A phenylalanine on a helix stands out at this site on the MmcB-related DNA repair protein from Paracoccaceae. Beside it lie a glycine and a leucine of the same helix, and nearby runs a strand of mixed charged and hydrophobic residues. The binder was a nanobody of 117 residues. All structures and outcomes described here were computed, and none was measured in an experiment.

Target sequence: MQDVSVSFMLNAMENPAPPASDGLPAMPGQRLARGVARFLTGLGHAPLTEFVPGGRLRVDVISISAKGEIWVIECKSSRADFTSDRKWQSYLAYCDRFFWAVGSDFPEELLPGDTGMIRADSWGAELIRMAPETRLAGARRTRLMREIARVSTRRLLALNDPMGVSGAAF

Starting nanobody: QVQLAESGGGLVQPGGSLRLSCSASGGTSDIILMGWYRQAPGKQRELVASIAAGGYGYTNYADSVKGRFTISRDNVEKRVYLEMNNLKPEDTAVYYCNAWTDDGRYWGQGTQVTVSS

Computed backbone of the complex, before any changes:
Amino acid sequence: MQDVSVSFMLNAMENPAPPASDGLPAMPGQRLARGVARFLTGLGHAPLTEFVPGGRLRVDVISISAKGEIWVIECKSSRADFTSDRKWQSYLAYCDRFFWAVGSDFPEELLPGDTGMIRADSWGAELIRMAPETRLAGARRTRLMREIARVSTRRLLALNDPMGVSGAAF
Amino acid sequence: QVQLAESGGGLVQPGGSLRLSCSASGGTSDIILMGWYRQAPGKQRELVASIAAGGYGYTNYADSVKGRFTISRDNVEKRVYLEMNNLKPEDTAVYYCNAWTDDGRYWGQGTQVTVSS
């Protein structure tokens, strides 16, 4: 695997869980991400789920707005889910705005006040607090945009030609 | 700065209909979402419906109004509408137009909707 980054391999190796009996994602965080992605798409953003922007950090949702703003959204389904995430500040290096996405039963007071907040379920979301903007530096922005494009186009090809893209013979 | 003006509230019998209108002026190109919230006496303000100002026209409704209320927009006139059908006494509230922009949240003055026999 010469010349292939760890983050590229992790993005390519994504392995979605089978859906629950109601046809929705099985994991609670994936249910929130579904509603968030629907909301962001409706705003004219281009969302991408389960993205690894660098190293071994996986973001639940990253999106590009029509104006080129990069948003990262981390979905937290419970107090324990939030308190165990000791590395979330690392995601700030990969976005212009950072949001938490939580359900209606989440203790919202746990979330840092200087971050954005979205309330979501599996079908949609409500913007509760706009995240402050901290613009990405030009070099980081260029590299991040390139990786988003590479991951997105490879995932699209895998949907269109799953037998060829996964490394399997026809 | 965004300024919002509501109209269309009033008194109606149960089962009746009303149409609320909200016009936006000022820095309207910065608006990403518009919507309607309501506040009944003694209750917190709650989302009724929202609609994206751009993109594919994403809409979101409170469960209590799904199937009865319809939000729509007119981007040329910078207006948002709420069509309220099959109104119930529990829909009685002050209805507020709301807009989100990059720099914050803006509210209209509110319009009273009263559903009473």
């Amino acid at each position: 695997m010469q010349d292939v980054s760890v983050s590229f391999m992790l993005n390519a190796m994504e392995n979605p869980a089978p859906p629950a009996s109601d046809g929705l994602p099985a994991m609670p965080g994936q249910r929130l991400a579904r509603g968030v992605a629907r909301f962001l798409t409706g705003l004219g953003h281009a969302p991408l789920t389960e993205f690894v922007p660098g190293g071994r950090l996986r973001v639940d949702v990253i999106s590009i707005s029509a104006k080129g703003e990069i948003w990262v959204i981390e979905c937290k389904s419970s107090r324990a889910d939030f308190t165990s995430d000791r590395k979330w500040q690392s995601y700030l290096a990969y976005c212009d705005r950072f949001f938490w996405a939580v359900g209606s039963d989440f203790p919202e007071e746990l979330l840092p006040g200087d971050t954005g907040m979205i309330r979501a379920d599996s079908w949609g979301a409500e913007l509760i607090r706009m995240a402050p903007e901290t613009r990405l530096a030009g070099a980081r922005r260029t590299r991040l945009m390139r990786e988003i494009a590479r991951v997105s186009t490879r995932r699209l090809l895998a949907l269109n030609d799953p037998m060829g893209v996964s490394g399997a013979a026809f | 700065q965004v300024q919002l003006a509501e109209s269309g509230g009033g008194l109606v019998q149960p089962g009746g209909s009303l149409r609320l209108s909200c016009s936006a002026s000022g820095g309207t190109s910065d608006i990403i979402l518009m919507g309607w919230y309501r506040q009944a006496p003694g209750k917190q303000r709650e989302l009724v419906a929202s609609i994206a100002a751009g993109g594919y026209g994403y809409t979101n409704y409170a469960d209590s109004v799904k199937g009865r209320f319809t939000i729509s927009r007119d981007n040329v006139e910078k207006r948002v509408y709420l069509e309220m059908n099959n109104l119930k006494p529990e829909d009685t509230a002050v209805y507020y137009c709301n807009a989100w922009t990059d720099d914050g949240r803006y509210w209209g003055q509110g319009t009273q909707v009263t559903v009473s026999s």

Residues are numbered sequentially along each chain, not by an antibody scheme, and every mutation belongs to the binder. At the start, binder L33, A52 and Y58 shared the target's helical patch of F39, G42 and L43. Binder Y58 and N60 hydrogen-bonded to the backbone of target A125, framework residues Y37 and L47 met target E126, and CDR3 residue W100 lay along the target from L127 to M130. This design was the first running best.

## Variant 1: Y58F

With Y58F in CDR2, the modelled interface deteriorated sharply. The tyrosine had packed against target F39 and G42 while hydrogen-bonding to the A125 backbone. Phenylalanine keeps the ring but lacks the hydroxyl, and the variant had no reliable placement on the target. That suggests the hydroxyl helped hold the starting arrangement together.

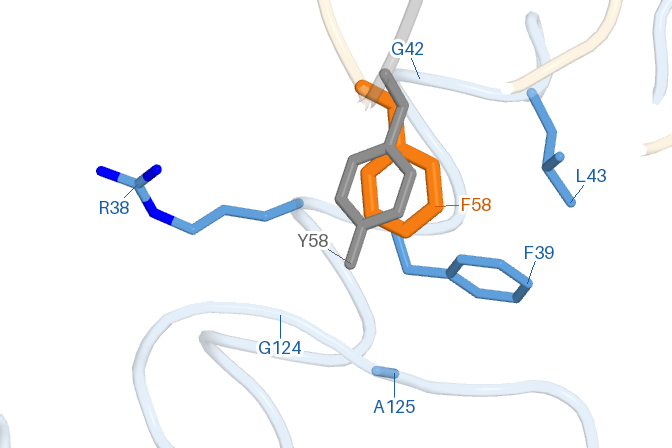
Y58F laid onto the earlier design's pose near target F39, G42 and A125, with the old side chain gray, the new one orange and target residues blue. Only one of the repeated predictions is pictured each time, with dashes for its possible hydrogen bonds; the discussion ignores those that don't recur across predictions.

## Variant 2: G54S, Y56H, W100Y

G54S and Y56H in CDR2, together with W100Y in CDR3, underperformed badly in silico. The CDR2 residues had only grazed the target around G42, whereas W100 had covered target L127 through M130 and hydrogen-bonded to the L127 backbone. No dependable binding mode remained. Losing the broad indole ring is a plausible cause, though the three mutations were not separated.

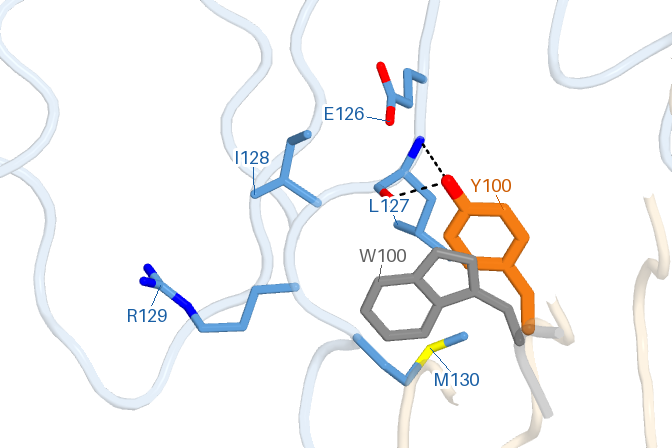
W100Y beside target residues E126 through M130.

## Variant 3: Y56T, Y58Q

The CDR2 pair Y56T and Y58Q came out far behind in the prediction. Y56 had brushed target T41 and G42, while Y58 had supplied both packing and a hydrogen bond. With both aromatic rings exchanged for smaller polar groups, the nanobody's position became uncertain.

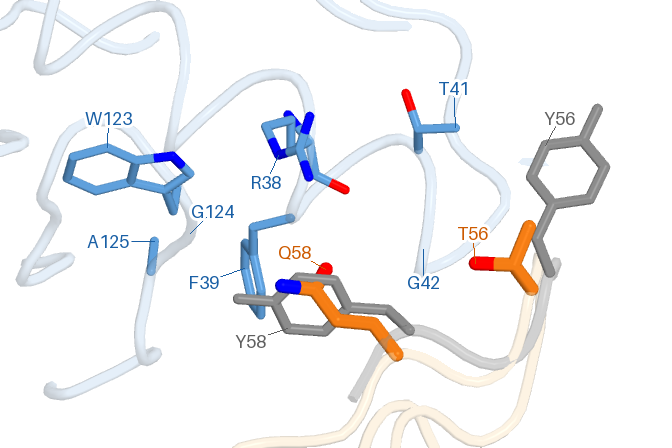
Y58Q and Y56T with target R38, F39, T41, G42 and A125.

## Variant 4: Y58Q

For Y58Q alone, computed binding went down steeply. Again no convincing complex formed, so this mutation was enough without Y56T. Glutamine can donate a hydrogen bond, but its flexible chain probably could not replace a flat ring against target F39 and G42.

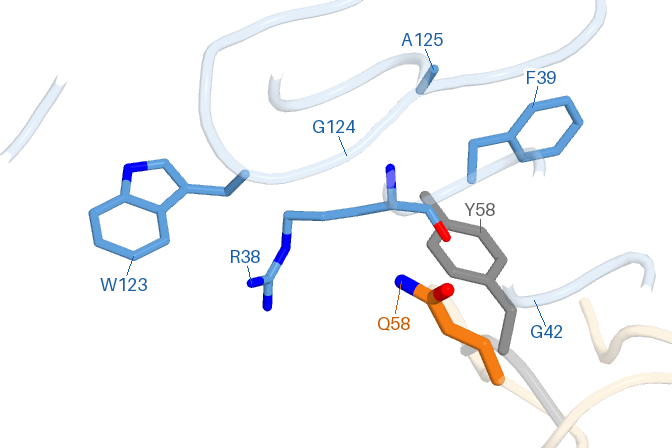
Y58Q near target R38, F39, G42 and A125.

## Variant 5: D30G, Y58D

Combining D30G in CDR1 with Y58D made the modelled interface deteriorate severely. D30 had no lasting contact with the target in the running best, which makes Y58D the likelier cause of the unsettled pose. Aspartate is short and charged, a poor substitute for a ring packed against target F39.

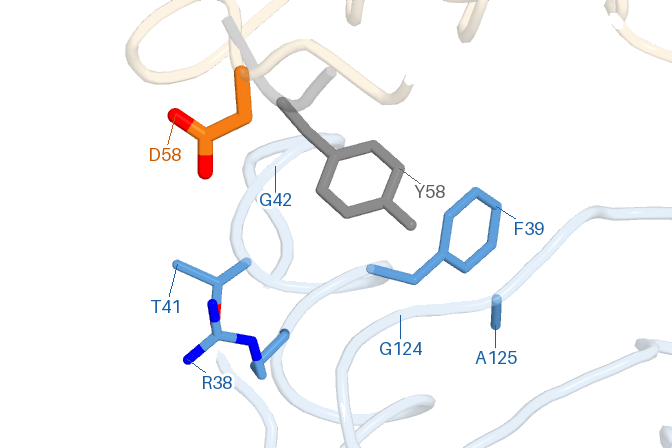
Y58D near target R38, F39, G42 and A125.

## Variant 6: A53N, G104S

A53N in CDR2 and G104S in CDR3 outperformed the running best by a wide margin in silico. Neither original residue had touched the target consistently. Afterwards N53 just reached target G42, and S104 still made no regular contact.

The gains appeared in neighbouring residues: binder A52 packed on target G42, and binder G54 formed a backbone-to-backbone hydrogen bond with it. CDR2 may have settled closer to the helix, where a glycine leaves room for close approach, but neither mutation can take sole credit. Both were carried forward in the new running best.

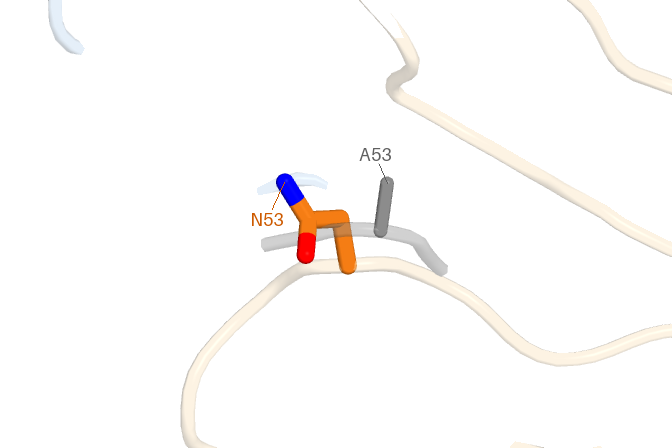
A53N, with no target residue close enough to be drawn.

## Variant 7: L33I, Y58V, T101E

L33I in CDR1, Y58V in CDR2 and T101E in CDR3 together came out behind in the prediction. I33 kept the leucine's contacts with target F39 and L43 and added L127. In the running best, Y58 packed on target R38, F39, G42 and G124 and bonded to A125, but V58 retained only G42. E101 gave up the threonine's light touch on target M130.

Elsewhere, binder D103 gained packing on target M130, while the backbone of binder D102 lost its hydrogen bond to target R97. This combination could therefore dock without Y58, although the reduced coverage there probably contributed to the decline.

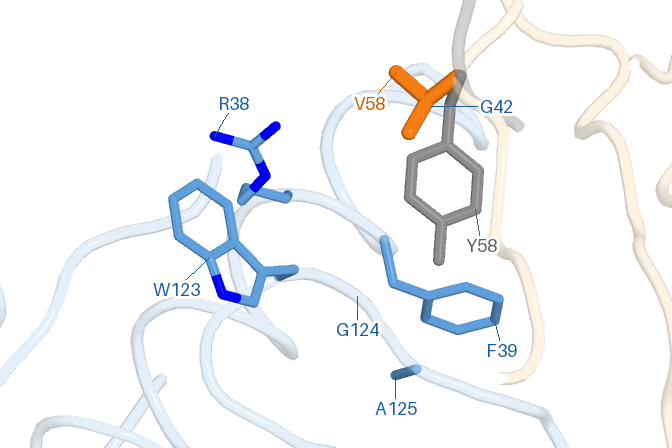
Y58V with target R38, F39, G42, G124 and A125.

## Variant 8: I32P, Y56N

Computed binding went down with I32P in CDR1 and Y56N in CDR2. I32 had lightly touched target L43 and M130, and proline reached only L43. Y56 had packed on target T41, whereas the smaller asparagine merely skimmed T41 and G42. The backbone bond from binder D102 to target R97 also disappeared. Thinner packing or proline's backbone constraint could have been responsible.

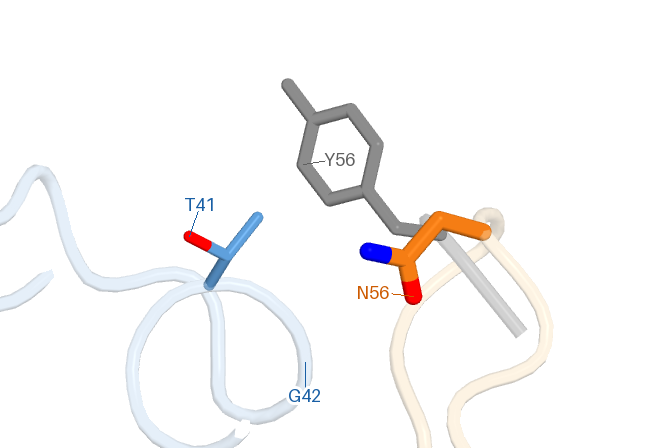
Y56N beside target T41 and G42.

## Variant 9: L33E

The single mutation L33E underperformed heavily in silico. Leucine had rested against target F39 and L43, and the glutamate variant found no well-defined position. Burying a carboxylate against those hydrophobic side chains would probably cost its hydration without supplying a charged partner.

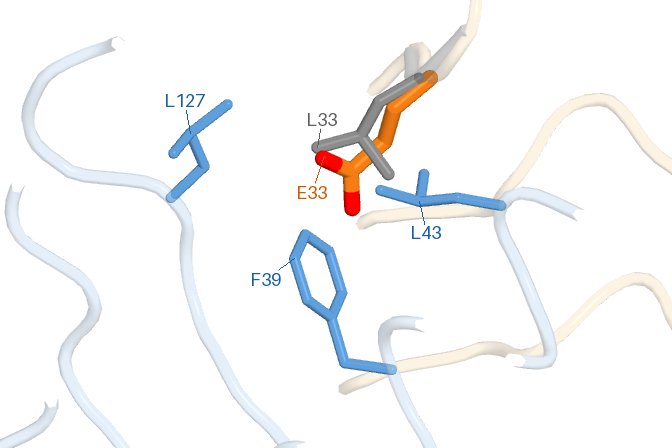
L33E laid onto the earlier design's pose near target F39, L43 and L127.

## Variant 10: D102S

With D102S in CDR3, the modelled interface improved. The aspartate had formed a salt bridge with target K67 and a backbone hydrogen bond to R97, while serine only brushed R97 and M130. These contacts do not explain the gain, although they show that a salt bridge can be dispensable. D102S joined the running best.

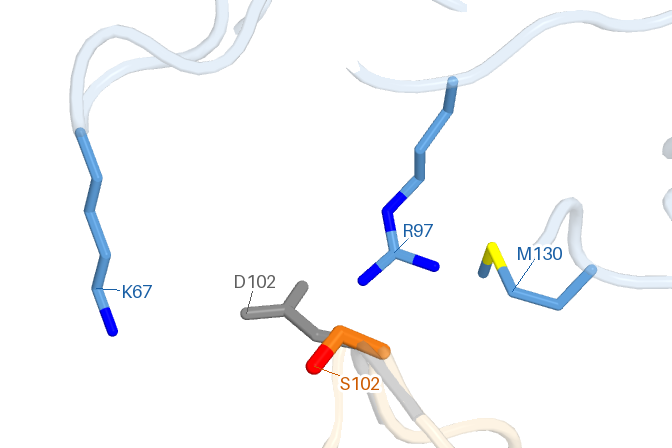
D102S with target K67, R97 and M130.

## Variant 11: W100Y, R105L

W100Y and R105L, both in CDR3, came out well behind in the prediction, by a large margin. W100 had spanned target L127 through M130, while R105 had sat at the fringe of E126 through I128. The complex could no longer be placed reliably. This echoed variant 2 and pointed towards the tryptophan, although W100Y was again accompanied by another change.

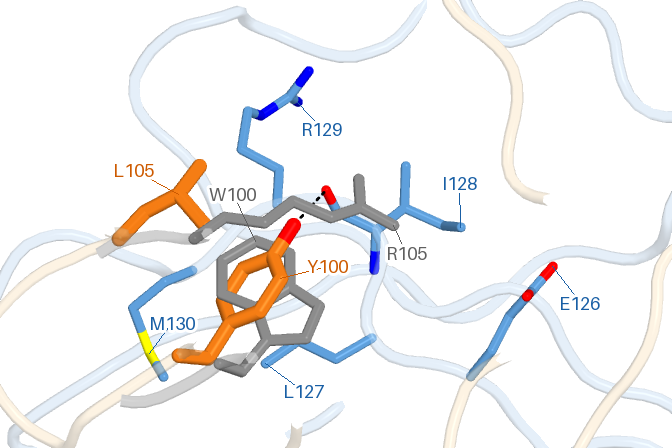
W100Y and R105L along target E126 through M130.

## Variant 12: A52I, G55R, S102N

A52I and G55R in CDR2, with S102N in CDR3, sent computed binding sharply down. A52 had packed on target G42, G55 had lain near T41, G42 and G44, and S102 had grazed R97 and M130. No credible pose emerged. Bulky replacements may have crowded CDR2 where it approached the helix.

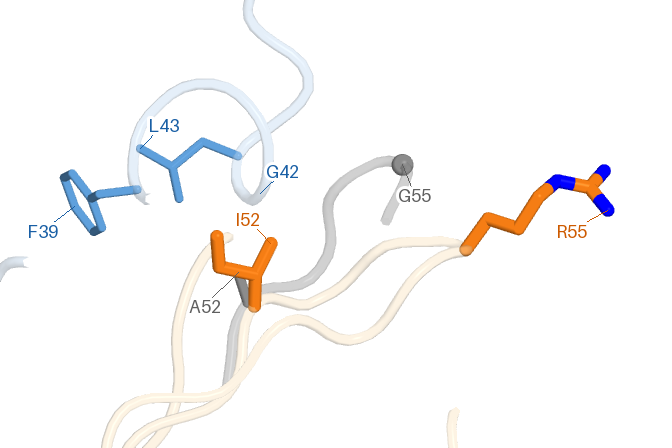
A52I and G55R laid onto the earlier design's pose near target F39, G42 and L43.

## Variant 13: L33N, A52G, Y58K

After L33N, A52G and Y58K, the modelled interface deteriorated greatly. All three original residues had packed on the target helix, L33 on F39, A52 on G42 and Y58 on both. The docking became uncertain. Polar or charged replacements at binder positions 33 and 58 had each been costly alone, so this result said little about A52G.

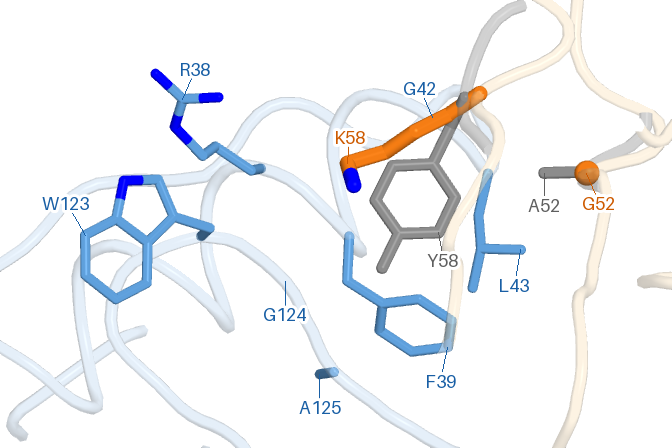
Y58K and A52G laid onto the earlier design's pose near target F39, G42, L43 and A125.

## Variant 14: L33V, Y56I, D103L

The combination of L33V, Y56I and D103L fell far behind in the prediction. In the running best, L33 packed on target F39, Y56 packed on T41, and CDR3 residue D103 formed a salt bridge with R97. The variant had no trustworthy placement. Valine's shorter reach, the missing ring and the lost charge could each have contributed.

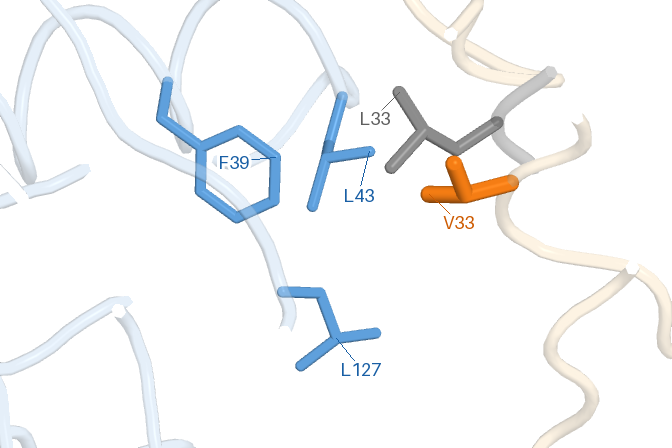
L33V near target F39, L43 and L127.

## Variant 15: L33F

On its own, L33F underperformed drastically in silico. Phenylalanine preserved the hydrophobic character of the leucine that met target F39, yet the model could not settle on a complex. The position apparently required a particular size and shape as well as a nonpolar surface.

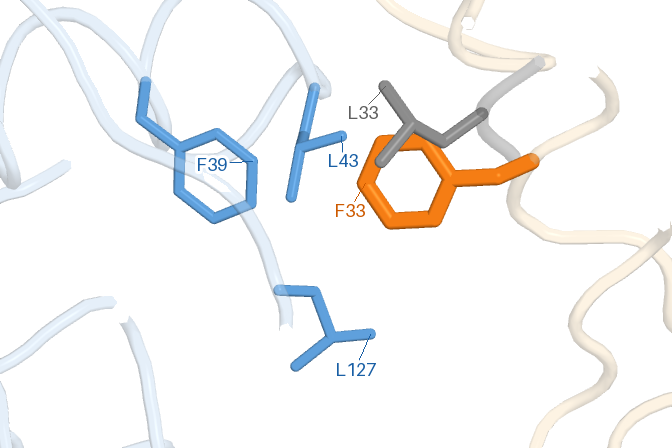
L33F laid beside target F39, L43 and L127.

## Variant 16: I32L, A52G, S102V

With I32L in CDR1, A52G in CDR2 and S102V in CDR3, computed binding went up. L32 kept the isoleucine's faint contacts with target L43 and M130, and G52 touched target G42 more lightly than alanine had. V102 packed on target M130, which serine had only grazed.

Binder D30 also gained a salt bridge with target K67, and N53 gained a backbone-to-backbone hydrogen bond with target G42. Valine suits methionine's nonpolar side chain, and glycine may have let CDR2 adjust, but their contributions were not isolated. All three mutations entered the running best.

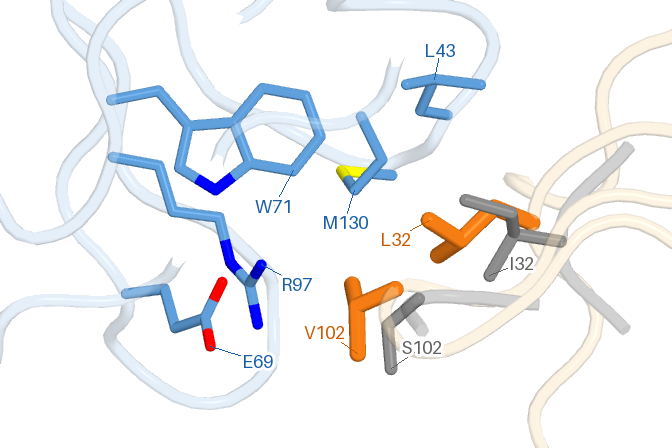
S102V and I32L with target L43, E69, W71, R97 and M130.

## Variant 17: D30F, L33Q

The CDR1 pair D30F and L33Q came out far behind in the prediction. Phenylalanine could not preserve D30's salt bridge with target K67, and glutamine put a polar amide where leucine had met F39 and L43. No clear binding mode survived, and either change might have been responsible.

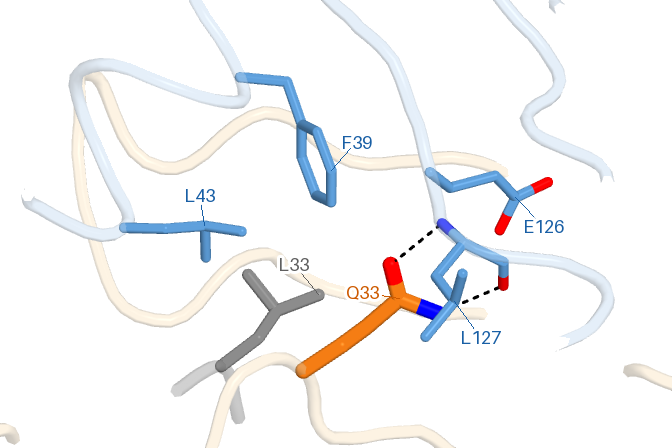
L33Q near target F39, L43, E126 and L127.

## The resulting design

Variant 16 was the best overall, carrying I32L, A52G, A53N, D102V and G104S relative to the start. It came out far ahead of the starting nanobody in the prediction, with a confidently modelled interface.

Final nanobody: QVQLAESGGGLVQPGGSLRLSCSASGGTSDILLMGWYRQAPGKQRELVASIGNGGYGYTNYADSVKGRFTISRDNVEKRVYLEMNNLKPEDTAVYYCNAWTVDSRYWGQGTQVTVSS

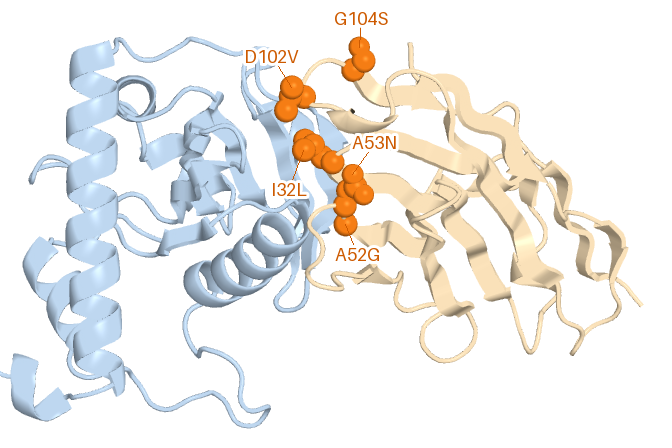
The whole final complex, with the target pale blue, the binder pale orange and side chains that differ from the start shown as orange spheres.

## What this target wants

At the target helix, the predictions favored leucine at binder position 33 against F39 and L43, and tyrosine at 58, whose ring covered R38, F39, G42 and G124 while its hydroxyl reached the A125 backbone. They also favored a CDR2 with small residues at 52, 54 and 55, the backbones of N53 and G54 bonded to target G42, and Y56 resting on target T41 and G44.

Along the target strand, the preferred designs kept binder Y37 and L47 at E126, N60 at A125, and the broad ring of W100 across L127 through M130. The best design added a small hydrophobic side chain at binder 102 against target M130 and paired binder D30 with target K67, although neither feature was tested alone.

The predictions argued most directly against charge or an aromatic ring at binder 33, and against removing the hydroxyl or ring at 58. Bulk at 52 and 55 and a smaller ring at 100 also looked unfavorable, on the weaker evidence of combined mutations.